# Fitting an antibody to a LuxR family protein

The starting design is an antibody Fv whose light-chain loops and third heavy-chain loop rest against a regulatory LuxR family protein from Rubrivivax gelatinosus. All structures here are models, so every binding effect is a prediction, not a measurement.

Target: MRAVAPRLETLSAREREVMAFVVAGHTSKEIARRLGISPLTVRKHRENLMRKLEVATTARLVALVGPRAGACG

Starting design: VH: QVQLQESGPGLVKPSETLSLTCTVSGFSVSSYDWSWIRQPPGKGLEWIGYIDSSGSTDFHSPLKSRVTISVDTSKNQFSLKLSSVTAADTAVYYCAKQKRNKNSLFILRLGFDYWGQGTLVTVSS VL: DIQMTQSPSSLSASVGDRVTITCRASENIGGFLAWYQQKQGKAPKLLLYAADSLEDGVPSRFSGSGSGTDYTLTISSLQPEDFATYFCQHHLIPPPTFGQGTKLEIK

Structure prediction before any mutation:
């Protein structure tokens, strides 16, 4: 049985912010402007959070932690 | 059945501490995340803060310096303290349960599925 | 904070009417949106979450739609028990914030 819960305790605060905006559909440039950091830094956070959550794609990330994640009961 | 019930004084003097307790039945208080939300008379809803199943808290930033939320697992209760109150803190106060999907670590993301009936707290000299 | 703006502030409608209430977020919330009904003197009741997912026990005449910043609550055939104030709320990131409410009065 795989753990489907996001491992939020392994994510940094900045990684959690980036994750929320990514699953909402923001681009790295939009996230960078919102957070006041470079797009390269956003991409690093994105790579790190996806590695920590063991997802290879944004579509998989949305399935794991998006608004409908686990909604099928 | 699930029930949340707020209790505490309905009148608090300015500069004092507002203290409320939510008694939970139907769920273990240690298994979910819980929030306090308030509604000034005739106005909209404002989230105050939460406490999660691990005991971690977070608060709406304007209130953060004045708010404490805590849990008493032996009584199946969680509580709000709001210090240094003014007339602007007059509101109906609700306790609420965070709706949870299976992936509870992202739980603030689904809204609030159970609410107490609310208790009016008036701040008046 | 993400601001939620509802329109209209109030409306009157007749039993059987189709009613639409809109909610706009100050930034893209990606479908992380809930709707609540609040009757006078009562706590809010969750109607929908995740923009379009109906909470258990809520009548199917309630539906939600929208994406990005713009969301809609629809009541397909208004019933007498539906007069209330309706709130939207984003649930993307803390703090969750609420719209200012839409008061629905039944003629």
């Amino acid at each position: 049985m795989r753990a489907v819960a996001p491992r939020l305790e392994t994510l940094s605060a900045r990684e959690r912010e980036v994750m929320a905006f990514v699953v909402a559909g923001h681009t790295s440039k939009e996230i960078a402007r919102r957070l006041g950091i470079s797009p390269l830094t956003v991409r690093k956070h994105r790579e790190n959070l996806m590695r920590k959550l063991e997802v290879a794609t944004t579509a998989r990330l949305v399935a794991l932690v998006g608004p409908r994640a686990g909604a099928c009961g | 059945q699930v029930q949340l019930q707020e209790s505490g004084p309905g009148l608090v003097k300015p500069s004092e501490t507002l203290s409320l307790t939510c008694t939970v039945s139907g769920f273990s208080v240690s298994s979910y995340d819980w929030s306090w939300i308030r509604q000034p008379p005739g106005k909209g809803l404002e989230w105050i803060g939460y406490i999660d199943s691990s005991g971690s808290t977070d608060f709406h930033s304007p209130l953060k310096s004045r708010v404490t939320i805590s849990v008493d697992t032996s009584k199946n209760q969680f509580s709000l303290k709001l210090s240094s109150v003014t007339a602007a803190d007059t509101a109906v106060y609700y306790c609420a349960k965070q709706k949870r999907n299976k992936n509870s670590l992202f739980i603030l993301r689904l809204g609030f599925d159970y609410w107490g009936q609310g208790t009016l707290v008036t701040v008046s000299s | 904070d993400i601001q939620m703006t509802q329109s209209p502030s109030s409306l009157s409608a007749s039993v059987g009417d189709r009613v639409t209430i809109t909610c706009r977020a100050s930034e893209n919330i990606g479908g992380f949106l809930a709707w609540y009904q609040q009757k006078q003197g009562k706590a809010p009741k969750l109607l929908l979450y995740a923009a379009d997912s109906l909470e258990d026990g809520v009548p199917s005449r309630f539906s939600g739609s929208g994406s990005g910043t713009d969301y809609t609550l629809t009541i397909s055939s208004l019933q007498p028990e539906d007069f209330a104030t309706y709130f939207c709320q984003h649930h993307l990131i803390p703090p969750p914030t609420f719209g200012q409410g839409t008061k629905l009065e039944i003629k």

Numbering runs sequentially along each chain. Light-chain Phe32 lies against target Val23, Gly66 and Pro67, with Ala50 also on Pro67, while light-chain Leu92 and Ile93 cover the target's helical Ala20, Phe21 and Ala24. Light-chain Glu27 and Asp52 pair with target Arg34 and Arg68, respectively. Heavy-chain Asn101 hydrogen-bonds to the backbone of target Ala69, and heavy-chain Phe106 meets target Val65.

Each round is compared with the reference, the best design so far.

## Round 1

True or false: with heavy-chain Asn103Ala and Leu105Pro and light-chain Ile29Leu and Phe32Tyr, predicted binding equals the reference's? False; it is worse.

No reliable pose emerges. Of these positions, only light-chain Phe32, in CDR-L1, has substantial contacts. Tyrosine's hydroxyl may suit that nonpolar patch poorly, but four simultaneous replacements leave the cause open.

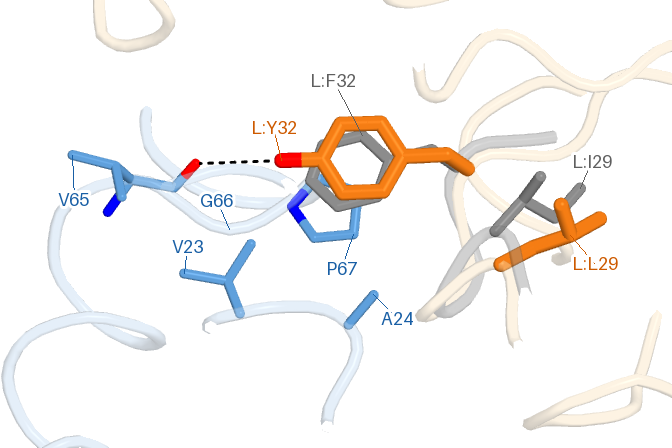
Light-chain Phe32Tyr and Ile29Leu near target Val23, Ala24 and Pro67, with old side chains gray, new ones orange and target residues blue. The close-ups each come from a single predicted structure, whose polar contacts are dashed; the discussion ignores those that don't recur across predictions.

## Round 2

Do heavy-chain Phe106Trp and light-chain Asn28Gln, Phe32Val and Leu92Ile favor or disfavor complex formation? They are predicted to disfavor it.

All four alter contacting residues, including light-chain Asn28, which hydrogen-bonds to target Ala24 and His26. Valine may cover too little of the phenylalanine's patch, though the variant's placement is too uncertain to tell.

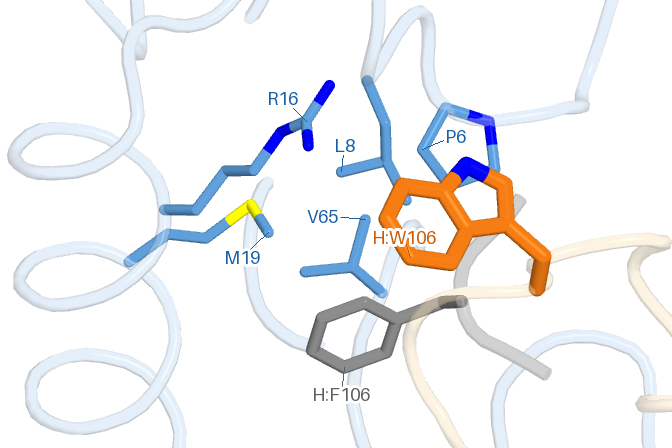
Heavy-chain Phe106Trp, overlaid on the earlier pose, near target Leu8, Met19 and Val65.

## Round 3

How would you rate heavy-chain Lys102Gln with light-chain Phe32Trp, Ala50Met and Leu92Trp: better, worse or equivalent? Worse, by prediction.

All three light-chain replacements enlarge side chains already touching the target. Crowding is plausible, but there is no dependable pose to confirm it.

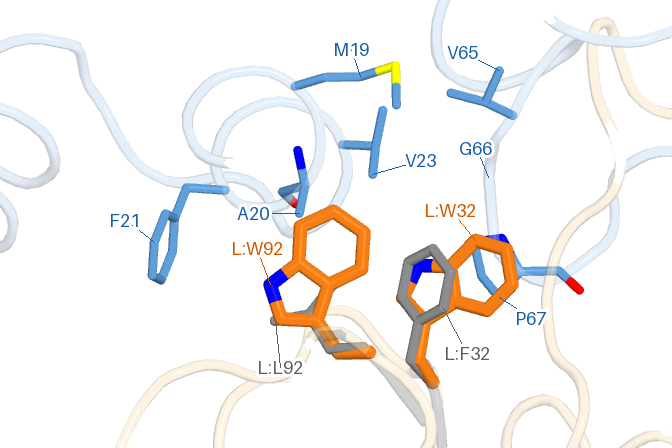
Light-chain Leu92Trp and Phe32Trp, overlaid on the earlier pose, near target Ala20, Phe21, Val23 and Pro67.

## Round 4

Do heavy-chain Lys102Arg and light-chain Gly31Asp weaken the hold on the target? No, the predicted hold becomes firmer, and this variant becomes the reference.

Light-chain Gly31, in CDR-L1, only grazes target Pro67, whereas aspartate lies against target Arg68 and forms a salt bridge. Light-chain Ala50 gains a backbone hydrogen bond to that arginine, and heavy-chain Leu108 reaches target Val65. Heavy-chain Arg102 merely brushes target Gly70, so the charge pair is the likelier explanation, though it is not tested alone.

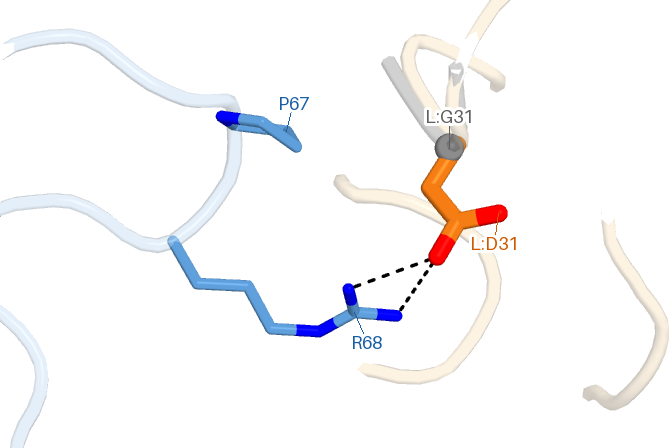
Light-chain Gly31Asp beside target Pro67 and Arg68.

## Round 5

Is the variant with heavy-chain Arg102Gln and Leu110Val and light-chain Gly30Ile and Ile93Met better, worse or the same? Its predicted binding is far worse.

The model cannot place it with confidence. Light-chain Gly30 skims target Ala24 and Pro67, perhaps leaving no room for isoleucine, but losing light-chain Ile93 from target Phe21 could also matter.

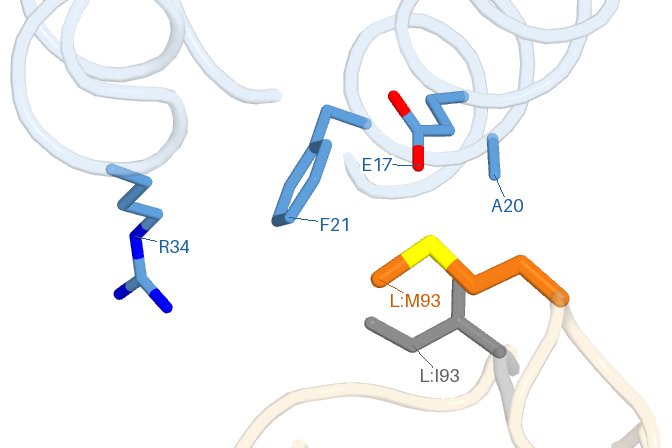
Light-chain Ile93Met near target Ala20, Phe21 and Arg34.

## Round 6

Does light-chain Asp31Glu leave the target more firmly bound? No, about as firmly in the model, so aspartate stays.

The longer glutamate gives up the packing against target Arg68 but keeps the salt bridge. Charge appears to matter more than length here.

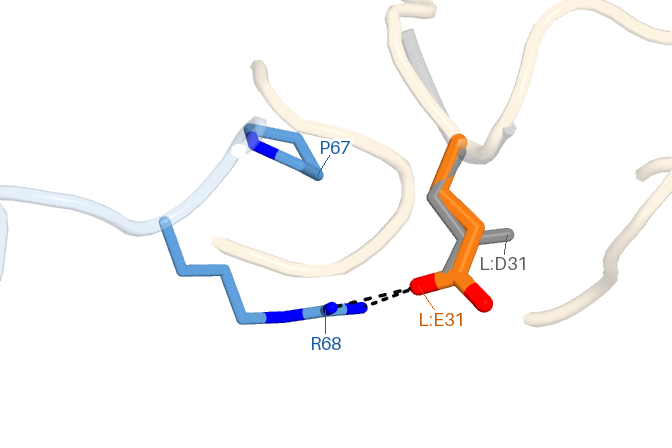
Light-chain Asp31Glu beside target Pro67 and Arg68.

## Round 7

Suppose heavy-chain Phe106His with light-chain Ala50Gly is predicted to match the reference: true or false? True, roughly, and the reference stands.

Heavy-chain position 106 now has no steady contact with either side chain. In CDR-L2, glycine loses alanine's packing on target Pro67 and its hydrogen bond to Arg68. Heavy-chain Leu105 leaves target Val4, but light-chain Asp31 settles on Pro67 and heavy-chain Leu108 on Met19, possibly compensating.

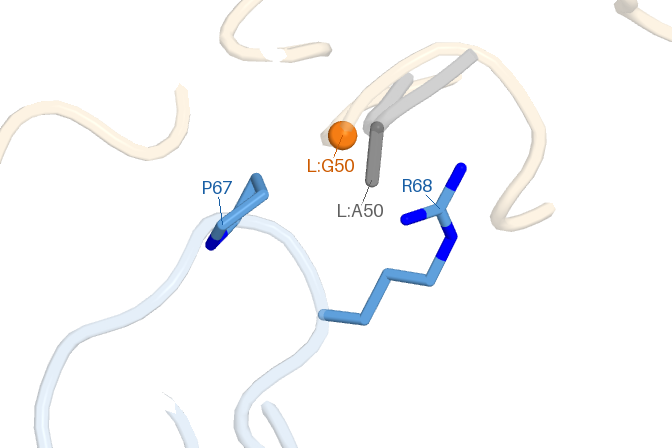
Light-chain Ala50Gly beside target Pro67 and Arg68.

## Round 8

Is complex formation helped or hindered by light-chain Gly30Asp and Asp52Arg? The prediction is that it is greatly hindered.

No trustworthy pose remains. Light-chain Asp52, in CDR-L2, pairs with target Arg68, so reversing its charge could turn attraction into repulsion. Putting a charged side chain at light-chain position 30, near nonpolar target Ala24, may also cost something.

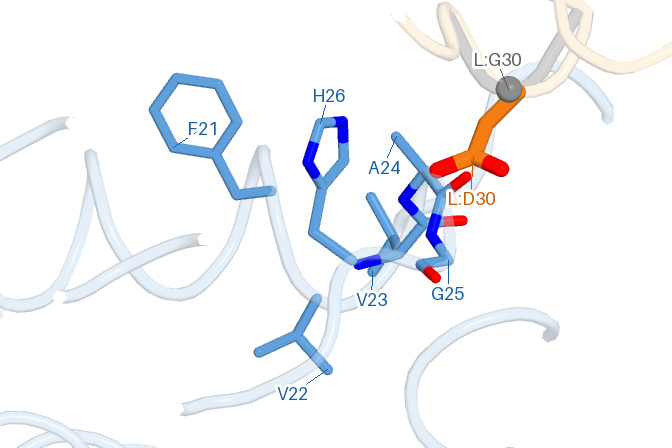
Light-chain Gly30Asp, overlaid on the earlier pose, near target Val23, Ala24 and His26.

## Round 9

Does heavy-chain Asn103Gly make a better, worse or equivalent binder? An equivalent one, by prediction, and it is not kept.

In the reference this CDR-H3 asparagine rests on target Gly70, while glycine makes no lasting contact. That touch seems to contribute little.

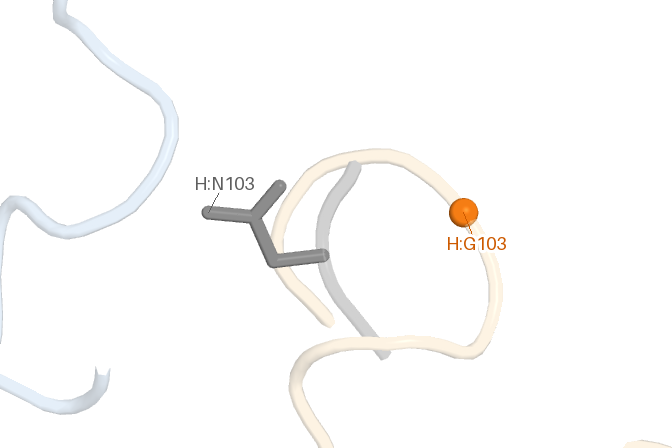
Heavy-chain Asn103Gly, with the old binder overlaid on the new pose and no target residue close enough to draw.

## Round 10

Might light-chain Asn28Lys loosen the binder's grip? No, the modelled grip tightens, giving a new reference.

This CDR-L1 position keeps its packing and backbone hydrogen bond with target His26, while its other hydrogen bond shifts from the backbone of Ala24 to that of Gly25. The long, positive lysine also reaches target Glu30. That salt bridge probably explains the gain, even as heavy-chain Leu105 and Ile107 lose touch with target Val4 and Arg16.

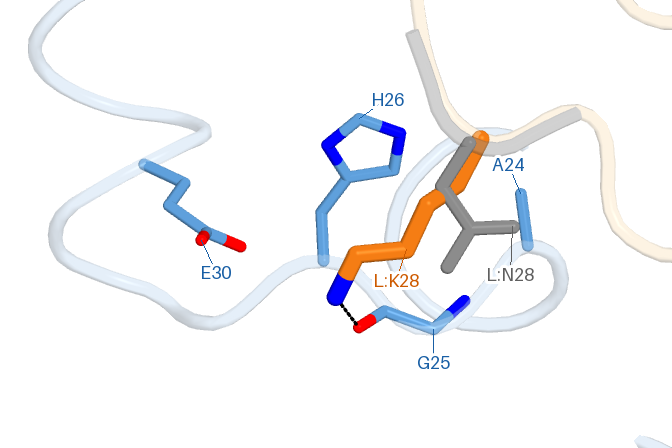
Light-chain Asn28Lys with target Ala24, Gly25, His26 and Glu30.

## Round 11

Can you tell whether light-chain Leu92Tyr binds better, worse or the same? Worse, the model predicts, so leucine stays.

In CDR-L3, leucine covers target Ala20, Phe21 and Ala24. Tyrosine adds a hydrogen bond to the Ala20 backbone but loses Phe21. Light-chain Ile93 also slips off Phe21, and light-chain Glu27 stops packing on target Arg34. The new bond apparently cannot repay the disturbed fit.

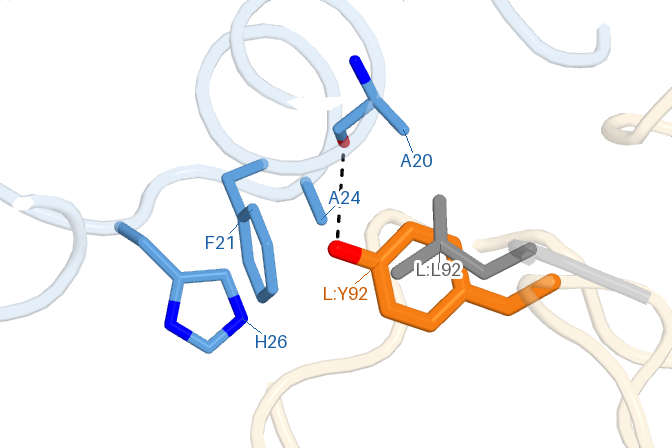
Light-chain Leu92Tyr against target Ala20, Phe21 and Ala24.

## Round 12

Would light-chain Phe32Pro hold the target more firmly than the reference does? No, far less firmly, according to the prediction.

This replacement alone leaves no credible pose. Proline removes the ring spanning target Val23, Gly66 and Pro67 and constrains the loop's backbone; either could be responsible.

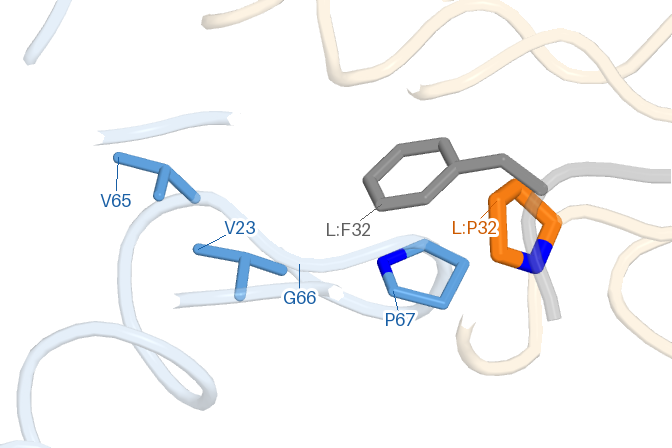
Light-chain Phe32Pro near target Val23, Gly66 and Pro67.

## Round 13

True or false: heavy-chain Leu105Ile with light-chain Gly30Met leaves predicted binding about equal? False; it is far worse.

Heavy-chain Leu105 lies on target Arg16 and Met19 in the reference, but the variant has no settled pose. This is the third large loss involving light-chain Gly30, which casts suspicion on that position without isolating it.

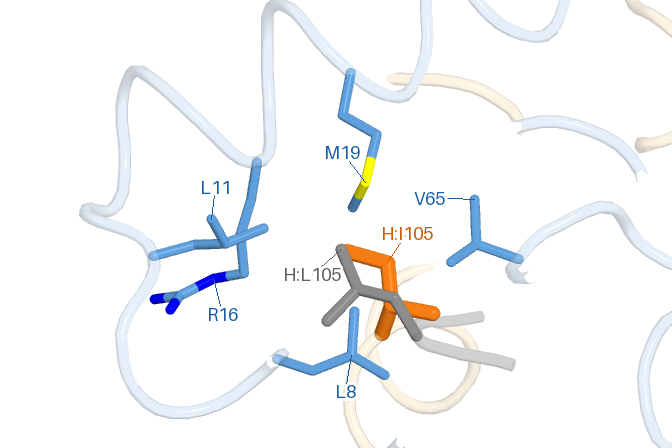
Heavy-chain Leu105Ile near target Leu8, Arg16 and Met19.

## Round 14

Does heavy-chain Leu105Asp favor or disfavor the complex? Neither, in the model, and the reference is unchanged.

Aspartate abandons target Arg16 and Met19 and just grazes Ala5, while heavy-chain Phe106 picks up target Leu8. This stretch of CDR-H3 seems able to rearrange at little cost.

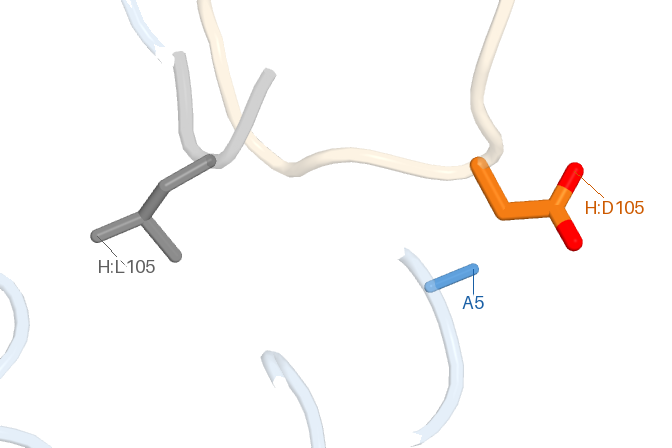
Heavy-chain Leu105Asp near target Ala5, with the old binder overlaid on the new pose.

## Round 15

What is your verdict on heavy-chain Asp52Ser with light-chain Ile93Val: better, worse or equivalent? Predicted binding is better, and both carry forward.

The smaller valine rests on target Phe21 as isoleucine does, and heavy-chain position 52, in CDR-H2, has no steady contact before or after. The contacts do not explain this gain.

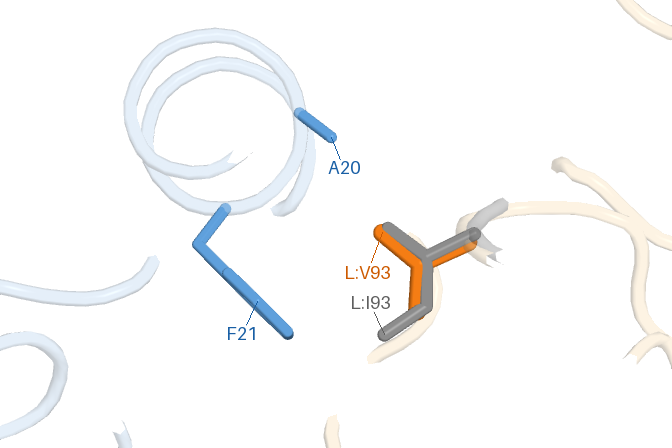
Light-chain Ile93Val beside target Ala20 and Phe21.

## Round 16

Do heavy-chain Lys99Leu, Leu105Ile and Arg109Phe with light-chain His91Asn reduce the hold? No, it is predicted to strengthen, and all four are kept.

Heavy-chain Lys99 has no stable contact, whereas leucine lies on target Ala71 and Gly73. Heavy-chain Tyr32, Lys97 and Arg100 also engage the target's tail, at Cys72 and Gly73. Heavy-chain position 105 moves from target Leu8, its latest partner, to Ala5; the other two replaced positions have no steady contact. Securing the tail may explain the gain, though no replacement is isolated. Leu105Ile is tolerated here, which points further toward Gly30Met in round 13.

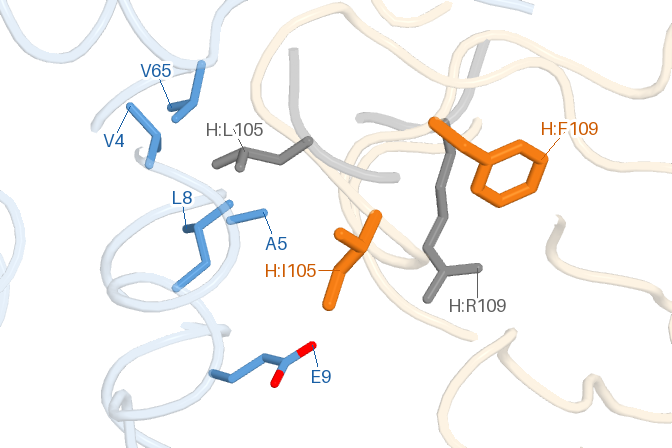
Heavy-chain Leu105Ile and Arg109Phe, with target Val4, Ala5, Leu8 and Val65.

## What this target wants

The round 16 design is the best overall, with a confidently modelled interface and predicted binding far better than the start's.

Final design: VH: QVQLQESGPGLVKPSETLSLTCTVSGFSVSSYDWSWIRQPPGKGLEWIGYISSSGSTDFHSPLKSRVTISVDTSKNQFSLKLSSVTAADTAVYYCAKQLRNRNSIFILFLGFDYWGQGTLVTVSS VL: DIQMTQSPSSLSASVGDRVTITCRASEKIGDFLAWYQQKQGKAPKLLLYAADSLEDGVPSRFSGSGSGTDYTLTISSLQPEDFATYFCQHNLVPPPTFGQGTKLEIK

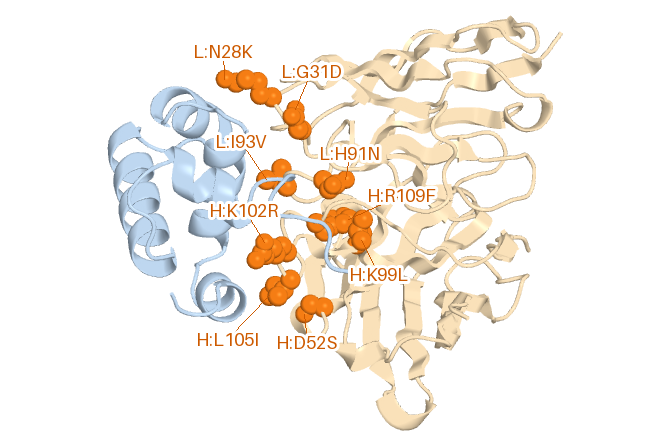
The whole final complex, target pale blue and binder pale orange, with side chains that differ from the start as orange spheres.

The predictions favor a nonpolar light-chain core: phenylalanine at 32 over target Val23, Gly66 and Pro67, leucine at 92, and a branched side chain such as valine at 93 on target Phe21. Around it they favor complementary charges, with light-chain Lys28 facing target Glu30, Glu27 facing Arg34, and Asp52 plus either acid at 31 facing Arg68.

In the heavy chain, the favored design lines the target's tail with backbone hydrogen bonds from residues 97 and 100 to 102, and with nonpolar Leu99 and Leu110. Heavy-chain positions 103, 105 and 106 appear more forgiving.

The clearest things to avoid are proline at light-chain 32 and tyrosine at 92. On the evidence of combined replacements only, the predictions also favor keeping light-chain Gly30, avoiding other substitutes at 32 and 92, and keeping positive charge away from target Arg68.